The target is a zinc finger CHC2-type domain-containing protein from Mucilaginibacter.

Target sequence: MISPDFKTLHAQVQQKAPIVSIISSYLSLQPSRRGMRGNCPFHTDQTNSLMVSAEKNIFKCFGCGEEGGPAEFISRIGNIPIEQSIELLAGRLNITQNA

Starting nanobody, numbered sequentially along the chain: EVKLVESGGGLVQPGGSLRLSCAASGSSFRRARMGWYRQTPGKQRDLVADITLIGTINYGDSVKGRFTISRDNTKNTVYLQMNSLKPEDTAVYYCYGIDLVLNEYWGQGTQVTVSS

Modelled complex:
């Protein structure tokens, strides 16, 4: 069970966790006009359907429709609950709740 | 705590083969990337091979075609099959892993010696 404020923690990891660095550790990304592109890991893809925006800190696959931020990517690729991915990212980023 | 335990190093003749294993203990978490670096005295660690959670593989140029990396996700283990070994492959081989959120873990290293 989540004891911290999940909504606040999710927003903090969304803002602070660099999605390009995270996704690059799983798959190859190439520069494009609108950010980075690669083969989507969530379906059979050989046409670089995954778009990754450093500016917006999100991903979206135009082939299968998967989208989200860093926590959503980690949850999906790791097959873990979104709350666990948020907690892992917060721990990595050394994010603490305000007292 | 996550620990990486290497095995399979040793002394081998040129042209011979070795298989290295690296098992992750103390964690059931899947890893974004696992693999091997090697180091000779006085040099930086060089990538030998790694494999991502989704099966993307990278090899160092000097081992391409001779070494094969694989992983067994049911055992949290990565393997390095080293064929056609050369004296230049002599080094300490370090297992490494990167967890789902990019924390890095390193093994203690295993010596591989290729001697004529």
């Amino acid at each position: 069970m989540i004891s911290p404020d999940f909504k606040t923690l999710h927003a903090q990891v969304q803002q602070k966790a660099p999605i390009v660095s995270i996704i690059s550790s799983y798959l190859s990304l190439q520069p494009s006009r609108r950010g980075m592109r690669g083969n989507c890991p969530f379906h059979t893809d050989q046409t670089n359907s995954l778009m990754v925006s450093a500016e917006k800190n999100i991903f979206k696959c135009f082939g299968c429709g998967e989208e989200g931020g860093p926590a959503e990517f980690i949850s999906r690729i790791g097959n873990i609950p979104i709350e666990q991915s948020i907690e892992l990212l917060a721990g990595r980023l050394n994010i603490t709740q305000n007292a | 705590e996550v620990k990486l335990v290497e095995s399979g190093g040793g002394l081998v003749q040129p042209g011979g083969s070795l298989r290295l294993s690296c098992a992750a203990s103390g964690s059931s978490f899947r890893r974004a990337r696992m693999g091997w670096y090697r180091q000779t005295p006085g040099k930086q660690r060089d990538l030998v091979a790694d494999i991502t959670l989704i099966g993307t593989i990278n090899y160092g140029d000097s081992v391409k075609g001779r070494f094969t990396i694989s992983r067994d996700n049911t055992k949290n283990t990565v393997y390095l099959q080293m064929n056609s070994l050369k004296p230049e492959d002599t080094a300490v081989y370090y297992c490494y892993g990167i967890d789902l959120v990019l924390n890095e873990y390193w093994g203690q290293g295993t010596q591989v010696t290729v001697s004529s």

All structures and binding changes here are computed predictions, not measurements.

Q: Does the variant with R to P at position 30 and T to V at position 56 show enhanced affinity over the starting design?

A: Yes, predicted affinity is enhanced. In CDR1, P30 gives up a faint contact with target G78, while binder R31 now packs against that glycine and hydrogen-bonds to its backbone. In CDR2, T56 grazed target Y26, and V56 also brushes target L27 and S28. Either mutation could be responsible. Both enter the template, the best design so far, on which each round builds.

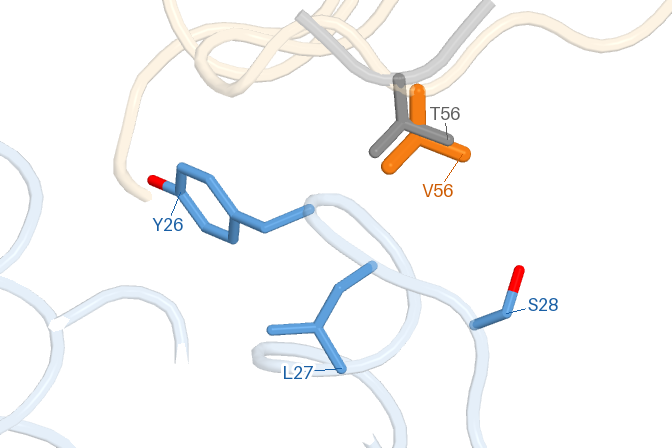
T to V at position 56, with the old side chain gray, the new one orange, and target Y26, L27 and S28 blue. Throughout, dashed lines are the polar contacts of just the one model drawn; some don't hold up in repeat predictions, and the text doesn't count them.

Q: If I introduce V to F at position 101 and N to G at position 103, does binding go down?

A: Yes, predicted binding drops sharply. In the template's CDR3, V101 nestles among target I74, L88, L89 and R92, and N103 hydrogen-bonds to that arginine. The variant cannot be placed reliably. Phenylalanine may overfill the hydrophobic patch, and glycine has no side chain to offer a bond.

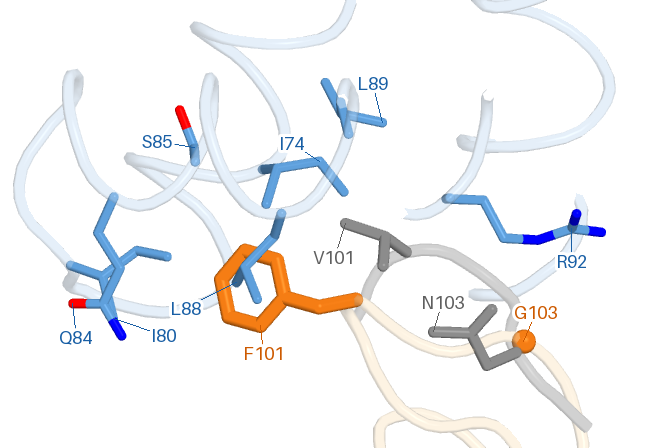
V to F at position 101 and N to G at position 103, overlaid on the template's pose near target I74, L88, L89 and R92.

Q: True or false: R to N at position 33 with T to Y at position 52 changes binding very little.

A: False; modelled binding deteriorates greatly. Template R33 hydrogen-bonds to the target backbone at S24 and S25, as binder T52 does at target Y26. No dependable pose emerges, but asparagine may be too short, and tyrosine too bulky, to keep these bonds.

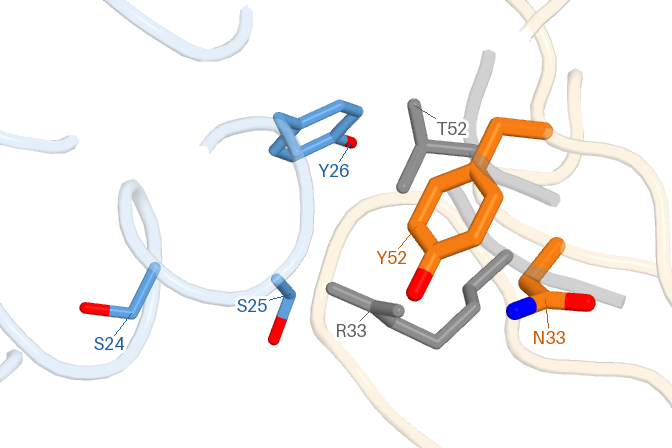
R to N at position 33 and T to Y at position 52, beside target S24, S25 and Y26.

Q: Do L to Y at position 53 and L to V at position 100 make this a weaker binder?

A: Yes, it is predicted to be much weaker. Both template leucines rest against target Y26, with L53 also reaching target I77 and L100 target G78. The variant's contacts are uncertain, though a larger ring or a shorter branch could spoil that fit.

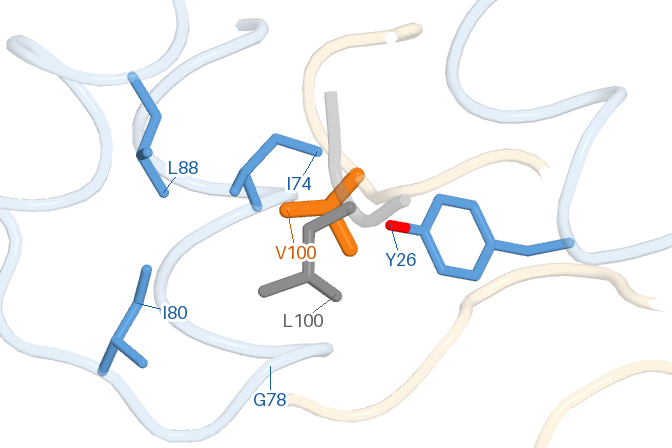
L to V at position 100, overlaid on the template's pose near target Y26, I74 and G78.

Q: Does L to S at position 102 enhance affinity over the template?

A: Yes, computed affinity is enhanced. This CDR3 leucine lay against target S21 and I22, whereas serine hydrogen-bonds to target S25. A small polar group seems to suit this serine-rich stretch of helix. S102 joins the template.

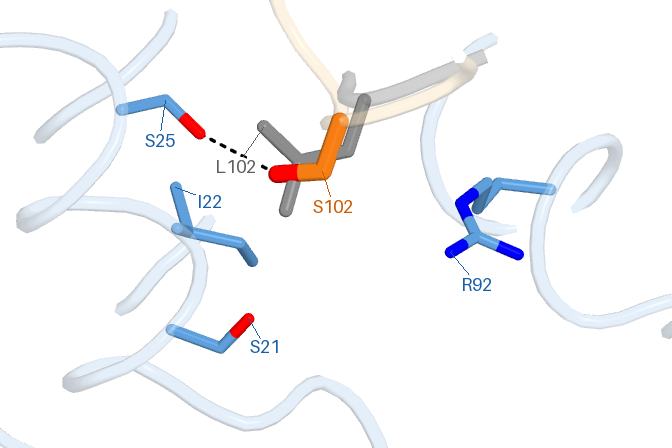
L to S at position 102, with target S21, I22, S25 and R92.

Q: So if I introduce F to Y at position 29 and T to S at position 52, does binding go down?

A: No, predicted binding goes up. Binder F29 had no lasting contact, but Y29 packs against target I80 and L88 and hydrogen-bonds to target Q84. Binder S52 retains threonine's hydroxyl and its contacts with target Y26. Both mutations carry forward, although binder R31 lets go of target G78 and binder R33 loses its bond to target S24.

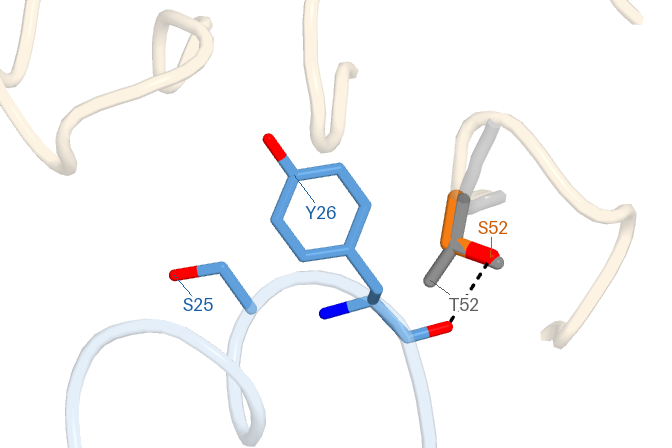
T to S at position 52, beside target S25 and Y26.

Q: True or false: Y to L at position 29 with R to M at position 31 changes binding very little.

A: False; modelled binding improves. Binder L29 keeps the hydrophobic contact with target L88 but loses target I80 and Q84. Neither residue at position 31 engages the target steadily, so the contacts do not explain the gain. The template takes both mutations.

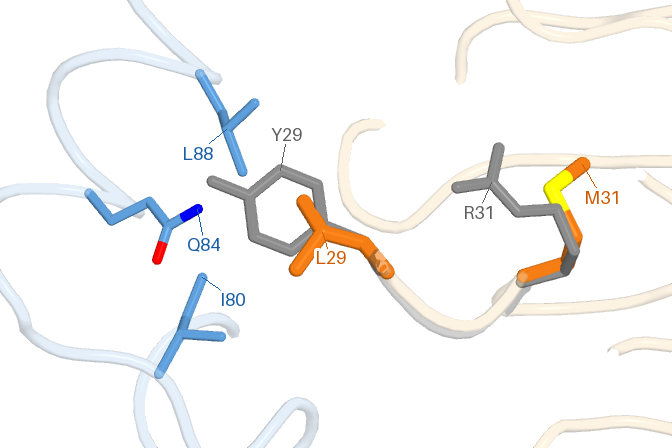
Y to L at position 29 and R to M at position 31, with target I80, Q84 and L88.

Q: Do L to V at position 29 and S to G at position 52 weaken the binder?

A: Yes, it is expected to be far weaker. Binder residue 29 shifts from target L88 to I80. Glycine, lacking a hydroxyl, forfeits the hydrogen bond and packing with target Y26. Binder L53 and I54 also leave that tyrosine, and binder V101 leaves target I74, suggesting a wider loosening.

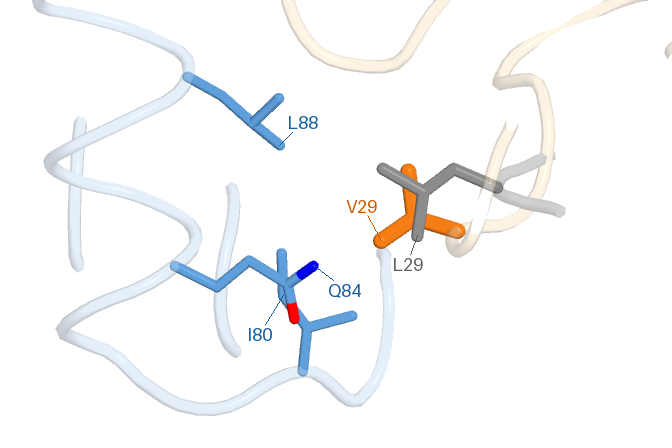
L to V at position 29, near target I80, Q84 and L88.

Q: Does the variant with R to Y at position 33 and N to W at position 103 show enhanced affinity?

A: No, predicted affinity is greatly diminished. Template R33 hydrogen-bonds to the backbone of target S25, and template N103 to target R92. The variant finds no convincing placement; bulky aromatics may be poor substitutes at these polar contacts.

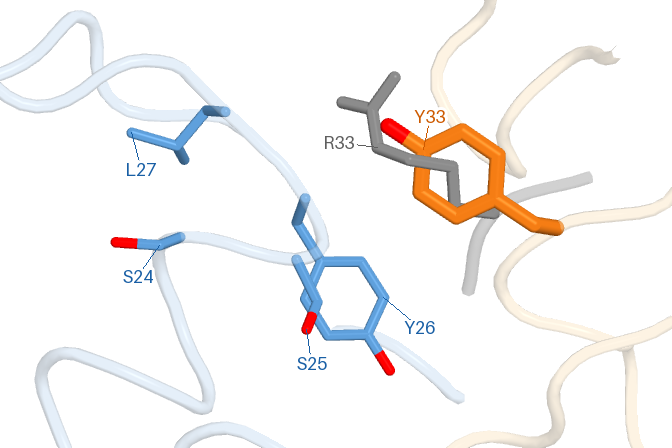
R to Y at position 33, beside target S24 through L27.

Q: If I introduce S to L at position 52 and V to I at position 56, does binding fall?

A: Yes, computed binding falls steeply. Binder L52 still touches target Y26, but its side chain cannot hydrogen-bond, and I56 loses valine's glancing contacts. Binder L53 and I54 slip off target Y26, and I54 off target L27 too. Regained bonds from binder R33 to target S24 and binder S102 to target S25 do not compensate.

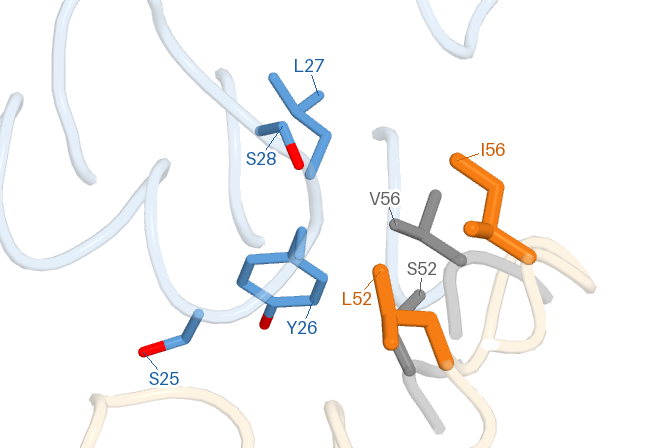
S to L at position 52 and V to I at position 56, with target S25 through S28.

Q: True or false: R to F at position 33 with L to S at position 100 hardly alters binding.

A: False; predicted binding deteriorates severely, leaving no trustworthy pose. Phenylalanine cannot reproduce arginine's hydrogen bond to target S25. Serine is probably too small and polar to replace leucine against target Y26, I74 and G78.

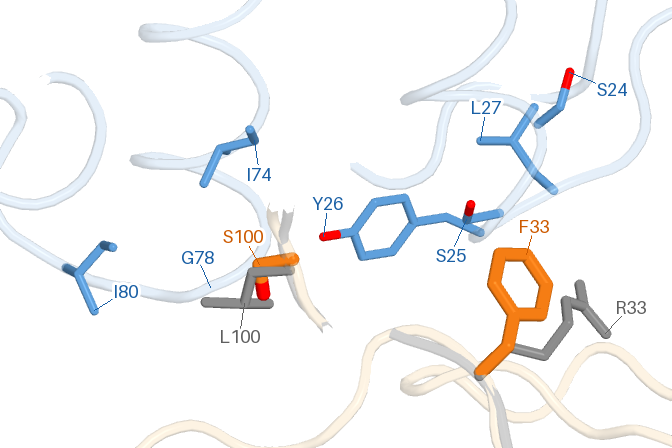
R to F at position 33 and L to S at position 100, overlaid on the template's pose near target S25, Y26, I74 and G78.

Q: Do L to F at position 53 and S to T at position 102 make this a weaker binder?

A: Yes, much weaker in the prediction. Binder F53 keeps target Y26 and adds target I77. Where serine only skimmed the surface, T102 packs against target I22 and hydrogen-bonds to target R92. However, binder I54 loses target P41 and binder L100 loses target G78, so the added bulk may displace its neighbours.

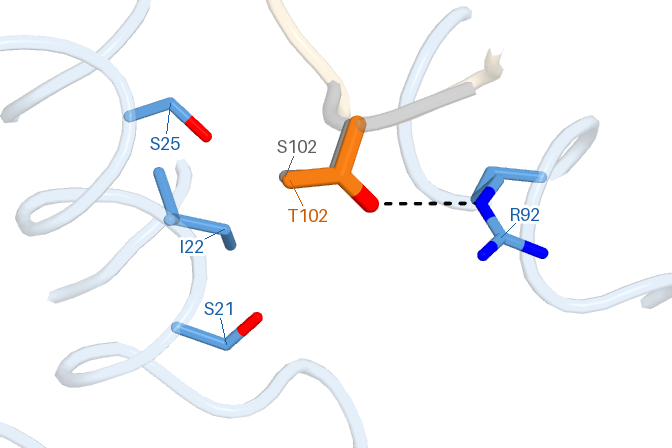
S to T at position 102, with target S21, I22, S25 and R92.

Q: Does L to W at position 100 with S to D at position 102 enhance affinity?

A: No, modelled affinity is greatly diminished, and the variant's placement is unclear. Tryptophan may crowd the space leucine fills beside target Y26, I74 and G78. Aspartate puts a charge where serine only brushed the target, and any attraction to target R92 appears insufficient.

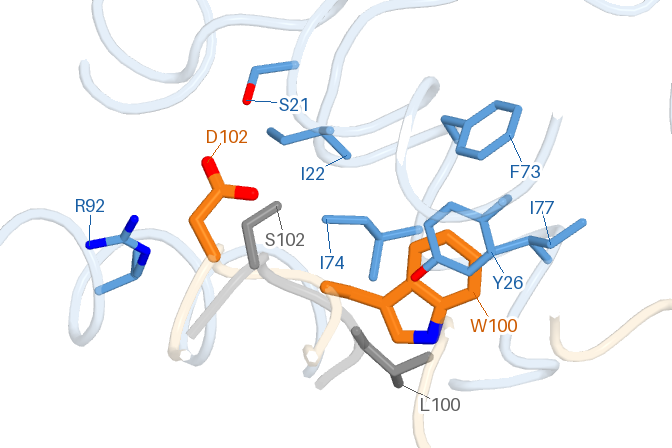
L to W at position 100 and S to D at position 102, overlaid on the template's pose near target I22, Y26, I74 and R92.

Q: So if I introduce S to M at position 52 and L to V at position 100, does binding go down?

A: Yes, predicted binding drops heavily. Both template residues touch and hydrogen-bond to target Y26, L100 through its own backbone. The new contacts are unresolved, but methionine lacks the hydroxyl and valine has less reach, so both holds may suffer.

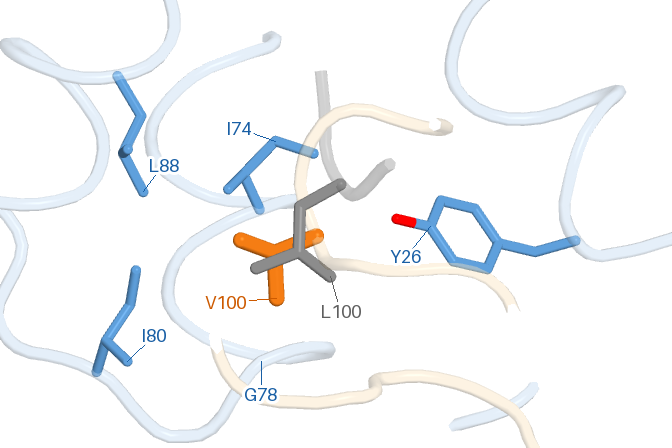
L to V at position 100, near target Y26, I74 and G78.

Q: True or false: L to Y at position 53 with L to F at position 100 changes binding very little.

A: False; computed binding deteriorates sharply. Rings replace two leucines that flank target Y26, and no reliable complex results. Since phenylalanine is also hydrophobic, shape may matter here as much as greasiness.

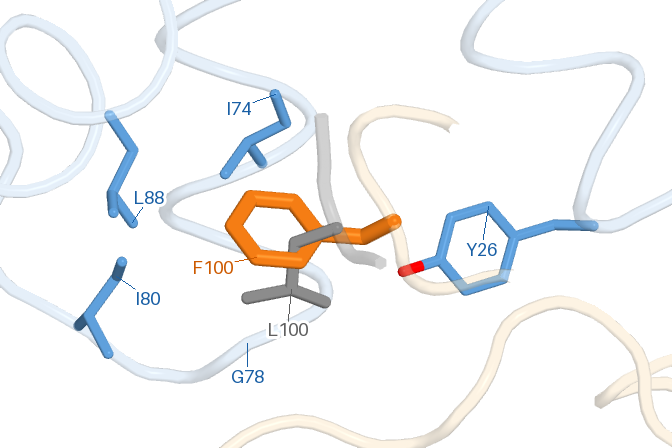
L to F at position 100, near target Y26, I74 and G78.

Q: Do I to V at position 54 and D to I at position 99 weaken the binder?

A: Yes, it is predicted to be far weaker. Template I54 spans target Y26, L27, P41 and I77, while template D99 only grazes that tyrosine. Trimming the isoleucine may leave a gap, or losing the aspartate may reshape CDR3. Without a credible pose, the cause stays open.

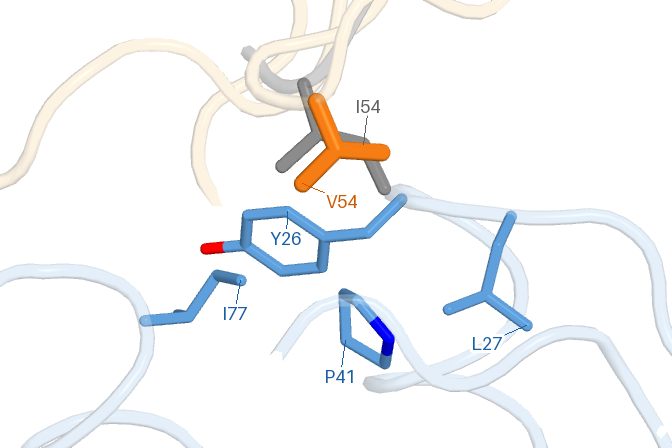
I to V at position 54, among target Y26, L27, P41 and I77.

Q: Does the variant with R to K at position 33 and S to L at position 102 show enhanced affinity?

A: No, predicted affinity is diminished. Lysine keeps the positive charge but touches target S25 without arginine's hydrogen bond. Leucine packs against target S21 and I22 again, undoing an earlier favorable mutation, and binder V101 loses target I74.

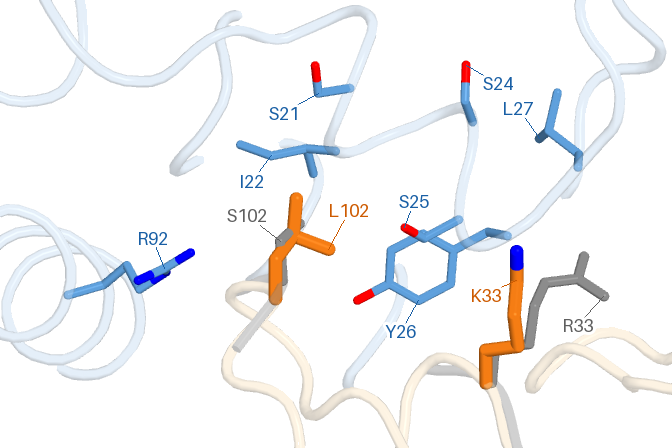
R to K at position 33 and S to L at position 102, with target S21, I22 and S25.

The best design comes from the seventh round and is predicted to bind far better than the start. It carries the mutations to L29, P30, M31, S52, V56 and S102.

Final sequence: EVKLVESGGGLVQPGGSLRLSCAASGSSLPMARMGWYRQTPGKQRDLVADISLIGVINYGDSVKGRFTISRDNTKNTVYLQMNSLKPEDTAVYYCYGIDLVSNEYWGQGTQVTVSS

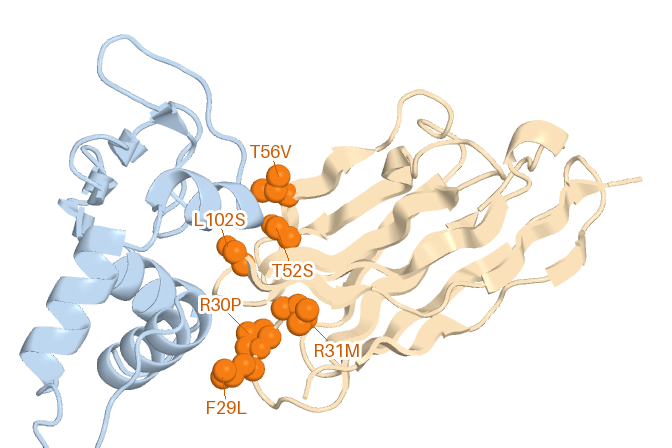
The final complex, with the target pale blue, the binder pale orange, and side chains that differ from the start as orange spheres.

The predictions favor a binder that surrounds target Y26 with aliphatic side chains: A32, L53, I54 and L100. Binder V101 covers the hydrophobic patch around target I74, L88 and L89, and binder L29 also meets target L88. The favored polar contacts are arginine at position 33 and a small hydroxyl residue at 52, both bonding to the target backbone, and asparagine at 103 against target R92. Serine is preferred to leucine at 102, the only preference isolated by a single mutation.

The other lessons rest on paired mutations and are more tentative. The predictions disfavor aromatic rings at binder positions 53, 100, 101 and 103, smaller side chains at 54 and 100, replacing R33, and removing the hydroxyl at 52.